# Side-chain replacements in a nanobody against NifZ

The target is the nitrogen fixation protein NifZ from Arthrobacter, possibly just one domain of it.

Target sequence: MPLKAKDRVIAHSDIKNQGKTIVKRGDRGVVVSANGSWGKSYVVAFVPSEAADGYPVLVEAVAEDQITPG

Starting nanobody, numbered sequentially rather than by an antibody scheme: QVQLVESGGGLVQAGGSLRLSCAASGYNSDNYWEGWYRQAPGKERELVAGILEELGFTYYADSVKGRFTISRDNAKNTVYLQMNSLKPEDTAVYYCAAPSLFNRREIYWGQGTQVTVSS

Folding the sequences together gives this model.
Amino acid sequence: MPLKAKDRVIAHSDIKNQGKTIVKRGDRGVVVSANGSWGKSYVVAFVPSEAADGYPVLVEAVAEDQITPG
Amino acid sequence: QVQLVESGGGLVQAGGSLRLSCAASGYNSDNYWEGWYRQAPGKERELVAGILEELGFTYYADSVKGRFTISRDNAKNTVYLQMNSLKPEDTAVYYCAAPSLFNRREIYWGQGTQVTVSS
């Protein structure tokens, strides 16, 4: 079940940056790139449901278990 | 220099259709989340639809899913919002915007175009 660029995903859990939730579980996103040098990690653009501006949040180093295919 | 120029707004009866256009220039669209926002009187501005064309990714607010379609003509550098099955609740000023993916303080806005849906 490897994800690749342009695959649609859903956040499986909240994602935080410096203690602030920047992506909520259930937020939709798209894979920008996949990094496979060890373990699987992804760069994902999410549309956060709780951001007032509604702009996508680019999250680097997203682990495979933090997202599901959507 | 960046320019976003909206057109296509107007008065339409409920159930009708309009197509908004946003002619864009002065930036590389690959680095920007292009979208349409709207603000009705007494309400906060809200995202209606967004597009990351290079990634084939589109987003729609729940209130417009199935009725509105966002698209981009890369040859014309123009973003469209096709609005079908319009309701009085869709009445608002519609804005085109291009926030940078990489610098959240870098946002370009159009001037807005009025859409009025009569009963």
């Amino acid at each position: 079940m490897p994800l690749k660029a342009k695959d649609r995903v859903i956040a499986h859990s909240d994602i935080k940056n410096q203690g602030k939730t920047i992506v909520k579980r259930g937020d939709r996103g798209v894979v920008v790139s996949a990094n496979g040098s060890w373990g699987k990690s992804y760069v994902v653009a999410f549309v956060p449901s709780e951001a007032a501006d509604g702009y996508p949040v680019l999250v680097e180093a997203v682990a495979e278990d933090q997202i599901t295919p959507g | 220099q960046v320019q976003l120029v909206e057109s296509g707004g107007g008065l339409v009866q409920a159930g009708g259709s309009l197509r908004l256009s946003c002619a864009a220039s002065g930036y590389n669209s690959d680095n920007y989340w292009e979208g349409w926002y709207r603000q009705a009187p007494g309400k906060e501005r809200e995202l209606v639809a967004g597009i990351l064309e290079e990634l084939g990714f589109t987003y729609y607010a729940d209130s417009v899913k199935g009725r509105f379609t966002i698209s981009r003509d890369n040859a014309k550098n123009t973003v469209y919002l096709q609005m079908n099955s319009l309701k009085p609740e869709d009445t608002a000023v519609y804005y085109c915007a291009a926030p940078s993916l990489f610098n959240r303080r870098e946002i370009y806005w159009g001037q807005g175009t009025q859409v009025t849906v009569s009963s």

Every structure and outcome here comes from computer prediction, and no binding has been measured.

## Tyr59Glu, Ala97Val and Leu101Trp

This nanobody mutant has glutamate in place of Tyr59, valine in place of Ala97 and tryptophan in place of Leu101. In CDR2, Tyr59 rests against target Arg28 and Val47. In CDR3, Leu101 touches target Pro56, while Ala97 has no lasting contact.

Against the starting design, the variant loses on predicted affinity. It cannot be placed reliably on the target, so no single replacement can be blamed.

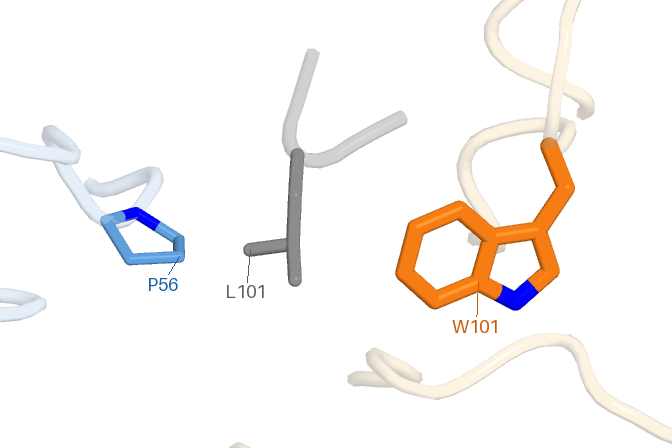
Tryptophan in place of Leu101 near target Pro56, overlaid on the earlier pose, with the old side chain gray, the new one orange and the target blue. These views use one predicted model apiece and draw its polar contacts as dashes; the text follows the consensus of the predictions, so the two can differ.

## Tyr59Arg

Next comes arginine in place of Tyr59, whose ring lies against target Arg28 and Val47.

The replacement is a predicted loss for binding, and the pose is uncertain. Trading a ring for a positive charge beside target Arg28 plausibly costs packing and adds repulsion.

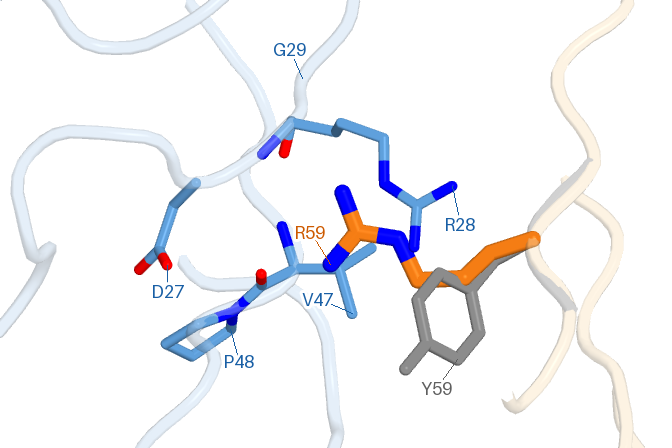
Arginine in place of Tyr59, overlaid on the earlier pose near target Arg28, Gly29 and Val47.

## Leu55Arg and Arg104Asn

Here the binder has arginine in place of Leu55, which touches target Val30 from CDR2, and asparagine in place of Arg104, which pairs with target Asp53 from CDR3.

Compared to the running best, still the starting design, this binder is expected to grip less firmly. No dependable pose emerges. Losing either the hydrophobic contact or the salt bridge could be responsible.

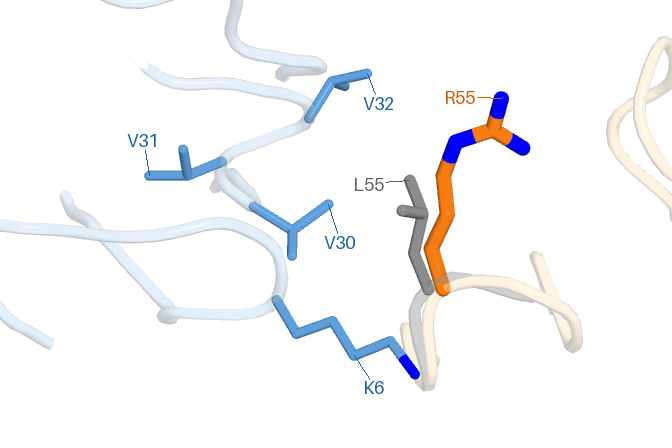
Arginine in place of Leu55, overlaid on the earlier pose near target Lys6, Val30 and Val32.

## Gly56Asp and Pro99Val

This mutant has aspartate in place of Gly56 in CDR2 and valine in place of Pro99 in CDR3. Gly56 makes a backbone hydrogen bond to target Arg8, and Pro99 leans on target Tyr55.

The variant wins on predicted affinity by a wide margin and becomes the running best, carrying both replacements forward. Asp56 forms a salt bridge with target Lys6, Val99 keeps the contact with target Tyr55, and binder Tyr60 gains a backbone hydrogen bond to target Arg28. The charge pair is an appealing explanation, but valine may contribute too.

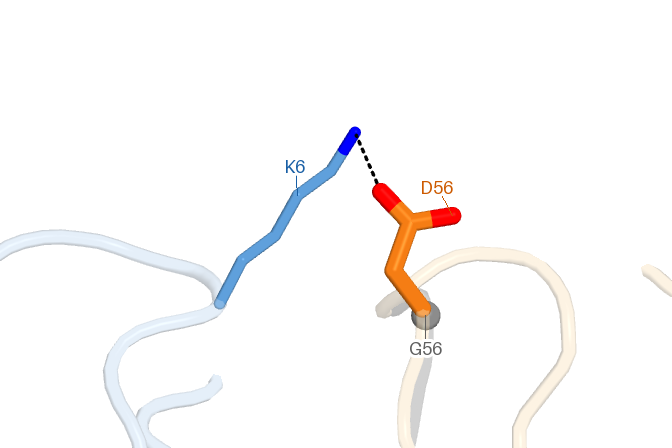
Aspartate in place of Gly56, with target Lys6.

## Glu54Pro and Phe102Glu

Consider proline in place of Glu54, which grazes target Lys6 from CDR2, with glutamate in place of Phe102, which meets target Leu58 from CDR3.

The pair is a computed loss for binding. Pro54 remains marginal and Glu102 finds no steady partner, although binder Leu55 now reaches target Lys6. A carboxylate is probably a poor substitute for a ring beside leucine, but either replacement may be costly.

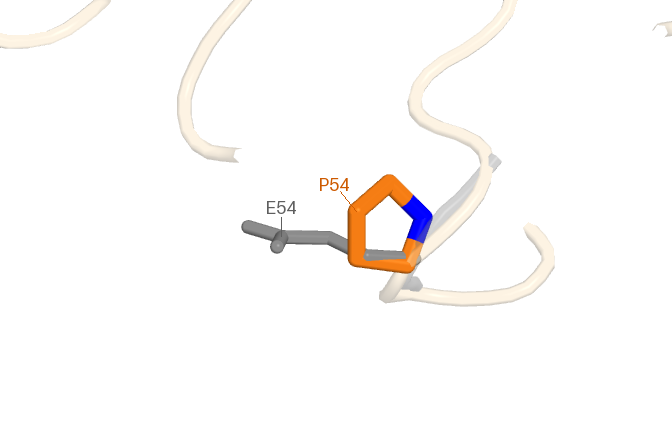
Proline in place of Glu54, with no target residue near enough to draw.

## Leu55Gly and Leu101Met

The binder now has glycine in place of Leu55 and methionine in place of Leu101. In the running best, Leu55 covers target Val30 and Val32, and Leu101 touches target Leu58.

These replacements yield a binder predicted to grip far less firmly. Its placement is unresolved. Glycine leaves nothing to cover the two valines, a likely cost that cannot be separated from the effect of methionine.

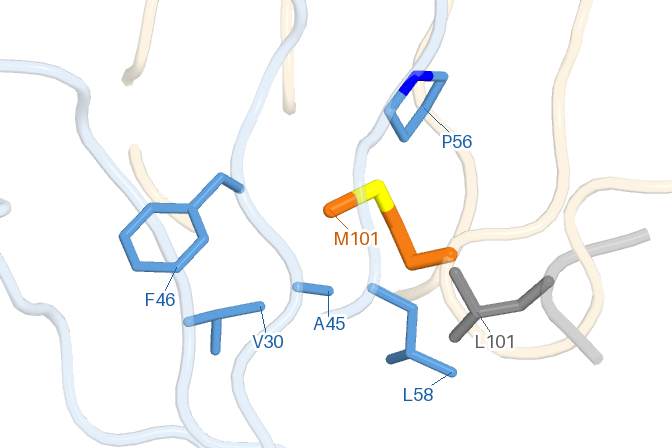
Methionine in place of Leu101, with target Val30, Pro56 and Leu58.

## Glu54Ser

This mutant has only serine in place of Glu54, at the fringe of target Lys6.

Against the running best, it loses on modelled affinity. Ser54 is equally peripheral. Binder Leu55 gains contact with target Lys6, while binder Tyr60 loses its hydrogen bond to target Arg28. Glutamate may attract the lysine even without a salt bridge.

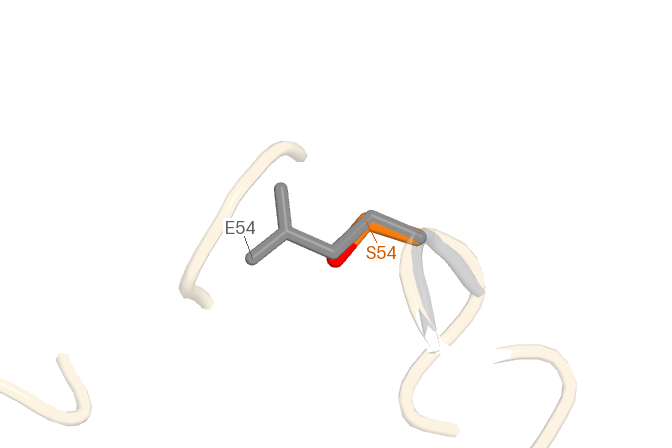
Serine in place of Glu54, with no target residue within drawing range.

## Leu55Tyr, Phe57Met and Tyr59Thr

CDR2 receives tyrosine in place of Leu55, methionine in place of Phe57 and threonine in place of Tyr59. Leu55 covers target Val30 and Val32, and Phe57 spans target Arg8, Gly29, Val30 and Val47. Tyr59 lies against target Val47 and Arg28, hydrogen-bonding to the latter.

The combination is a large predicted loss for binding. Tyr55 adds contact with target Lys6, but Met57 misses target Arg8, and Thr59 keeps the hydrogen bond to target Arg28 without packing against it. Backbone hydrogen bonds rearrange, and binder Asp56 loses its salt bridge. The lost rings and charge pair may together outweigh the new contacts.

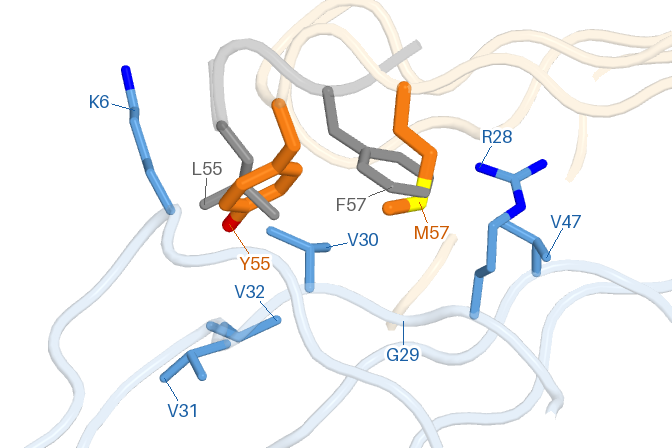
Methionine in place of Phe57 and tyrosine in place of Leu55, with target Lys6, Arg8, Val30, Val32 and Val47.

## Val99Met

Now take methionine in place of Val99, the CDR3 residue against target Tyr55.

The resulting binder is expected to grip about as firmly as the running best, which keeps valine. Met99 reaches both Tyr55 and Pro56 on the target, but binder Trp33 loses touch with that tyrosine. The two changes may cancel.

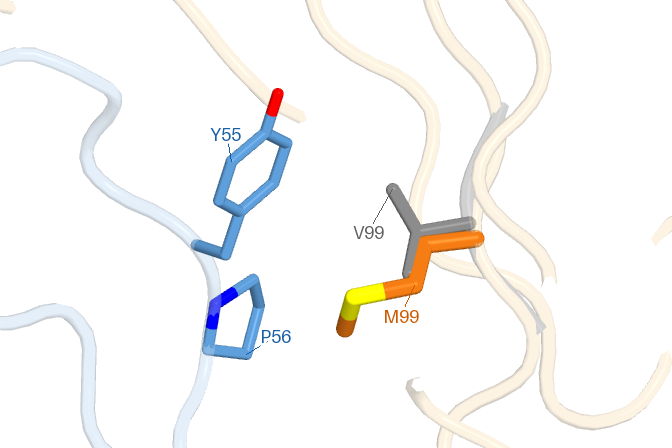
Methionine in place of Val99, with target Tyr55 and Pro56.

## Tyr59Asp, Leu101Arg and Arg104Lys

This mutant has aspartate in place of Tyr59, arginine in place of Leu101 and lysine in place of Arg104. On the target, Tyr59 engages Arg28 and Val47, Leu101 meets Leu58, and Arg104 now only brushes Tyr55.

The variant loses heavily on predicted affinity. Asp59 forms a salt bridge with target Arg28 but abandons Val47. Arg101 merely skims target Val32 and Leu58, while Lys104 settles against target Tyr55. The new contacts apparently cannot repay the lost hydrophobic packing.

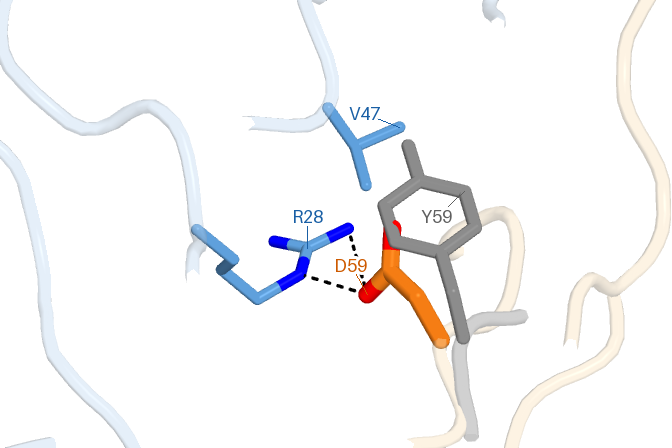
Aspartate in place of Tyr59, with target Arg28 and Val47.

## Asp56Arg

Here the binder has arginine in place of Asp56, the salt-bridge partner of target Lys6.

The replacement is a large computed loss for binding. Arg56 puts a positive charge beside the lysine, and binder Asp62 loses a salt bridge with target Arg28. Because it is made alone, this reversal strongly suggests that charge matters at position 56.

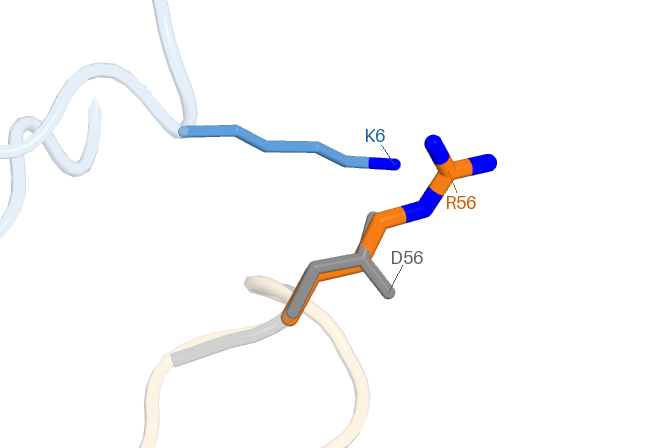
Arginine in place of Asp56, with target Lys6.

## Ile107Phe

This mutant has phenylalanine in place of Ile107, another CDR3 neighbor of target Tyr55.

It is predicted to grip about as firmly as the running best and is not kept. Phe107 preserves the contact, and the binder's framework Arg45 gains a salt bridge with target Asp53. A ring here seems to offer little over isoleucine.

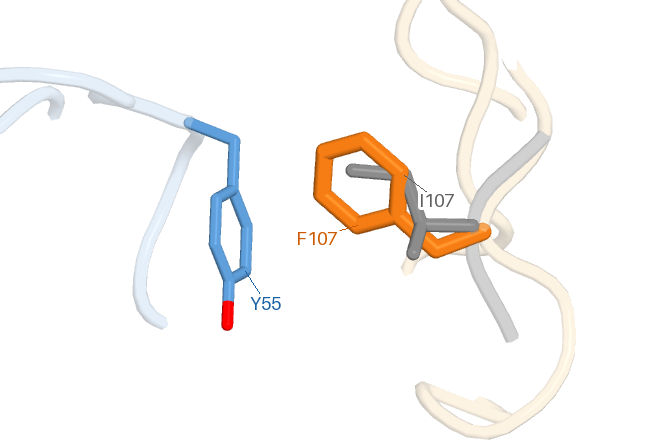
Phenylalanine in place of Ile107, with target Tyr55.

## Glu54Tyr and Phe57Leu

CDR2 now has tyrosine in place of Glu54, near target Lys6, and leucine in place of Phe57, which spans target Arg8, Gly29, Val30 and Val47.

Against the running best, the variant loses badly on modelled affinity. No trustworthy pose is found. Leucine may cover too little surface, though removing Glu54 is already unfavorable in the serine mutant.

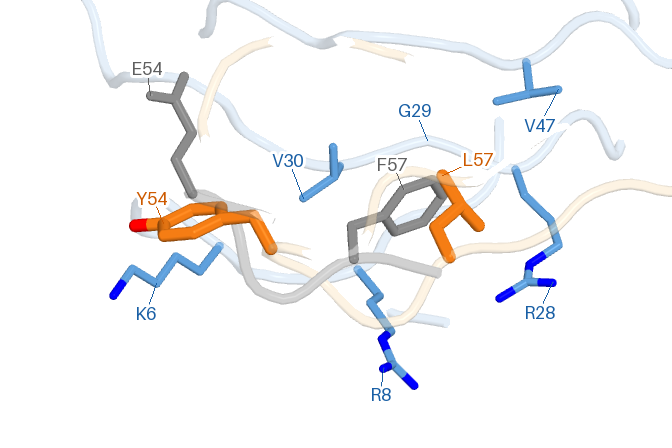
Leucine in place of Phe57 and tyrosine in place of Glu54, with target Lys6, Arg8, Val30 and Val47.

## Glu53Ser

Next is serine in place of Glu53, a CDR2 residue with no persistent target contact.

The replacement is a predicted gain for binding, and this mutant becomes the running best. Ser53 has no steady partner either, so the contacts do not explain the result.

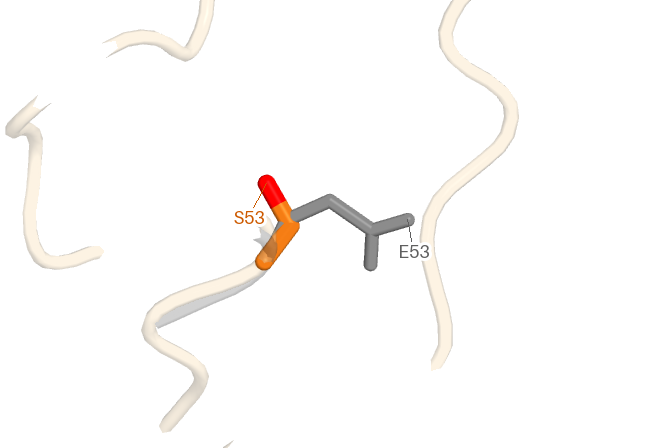
Serine in place of Glu53, with no target residue close enough to show.

## Phe57Tyr

Tyrosine in place of Phe57 adds a hydroxyl to the binder ring that lies across target Arg8, Gly29, Val30 and Val47.

This yields a binder expected to grip far less firmly than the running best. The pose shifts: Tyr57 touches target Val47, Pro48 and Gly54, hydrogen-bonding to the glycine's backbone. Binder Asp30 takes over target Lys6 from Asp56, and binder Trp33 leaves target Val47. The original site probably cannot accommodate the hydroxyl.

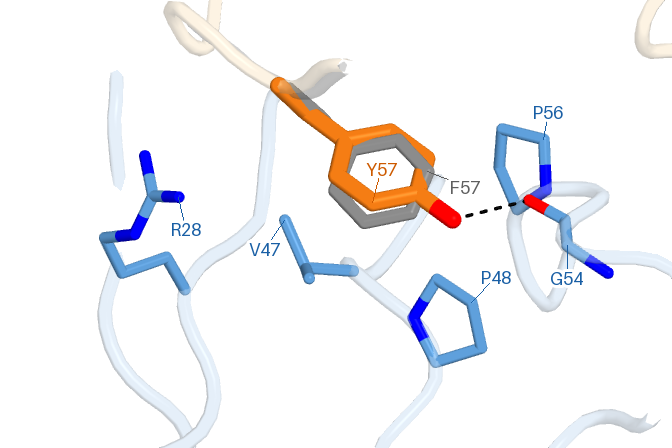
Tyrosine in place of Phe57, with the old binder overlaid on the new pose near target Val47, Pro48 and Gly54.

## Leu52Ile, Phe102Tyr and Ile107Lys

This mutant has isoleucine in place of Leu52 in CDR2, and in CDR3 tyrosine in place of Phe102 and lysine in place of Ile107. On the target, Leu52 lightly touches Val30, Ala45 and Pro56, Phe102 meets Leu58, and Ile107 meets Tyr55.

The variant wins on predicted affinity, and all three replacements are kept. Ile52 stays marginal, and Tyr102 holds target Leu58, although binder Leu101 lets go of it. Lys107 both packs against target Tyr55 and hydrogen-bonds to it. Lysine's hydrocarbon stem and polar tip plausibly suit a tyrosine, but its contribution is not isolated.

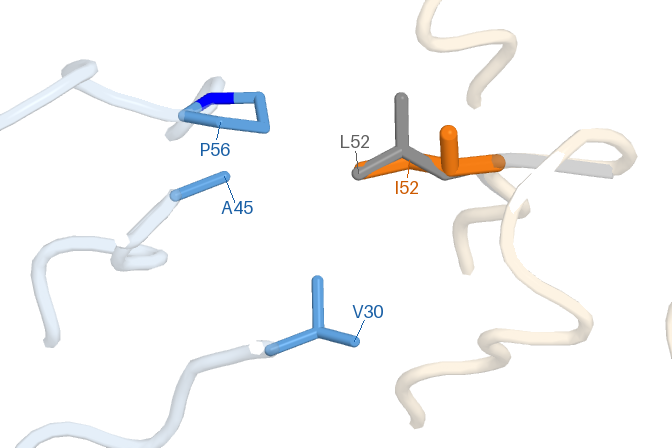
Isoleucine in place of Leu52, with target Val30, Ala45 and Pro56.

## What the predictions favor

That mutant is the overall best, with a confidently modelled interface and far stronger predicted binding than the start. It carries the new residues Ile52, Ser53, Asp56, Val99, Tyr102 and Lys107.

Final sequence: QVQLVESGGGLVQAGGSLRLSCAASGYNSDNYWEGWYRQAPGKERELVAGIISELDFTYYADSVKGRFTISRDNAKNTVYLQMNSLKPEDTAVYYCAAVSLYNRREKYWGQGTQVTVSS

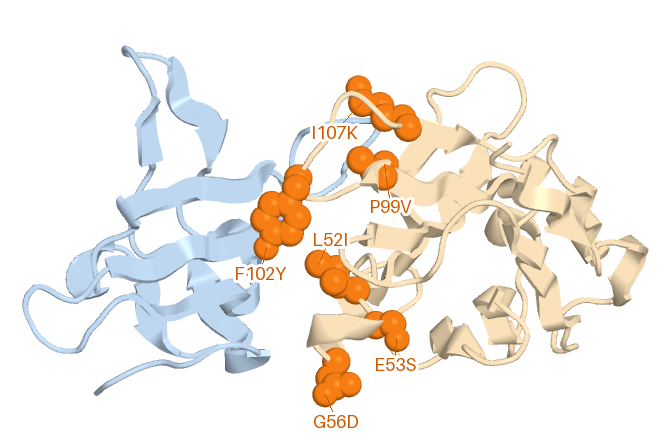
The final complex, with the target pale blue, the binder pale orange and side chains differing from the start as orange spheres.

On the target's strands, the predictions favor hydrophobic cover from CDR2: Leu55 over target Val30 and Val32, Phe57 over target Val30 and Val47, and Tyr59 against target Arg28 and Val47. Near target Lys6 they favor acidic side chains, chiefly binder Asp56 and probably Glu54.

The target's loop is held by binder Trp33, Val99, Leu101 and Lys107 around target Tyr55 and Pro56, and by framework Tyr37 and Arg45 at target Asp53. Binder position 99 accepts valine or methionine, and position 107 tolerates varied side chains that pack against the tyrosine. A ring at binder position 102 appears to suit target Leu58.

The predictions argue against placing positive charge beside target Lys6 or Arg28, trading hydrophobic cover for charge, and altering binder Phe57 even by a hydroxyl.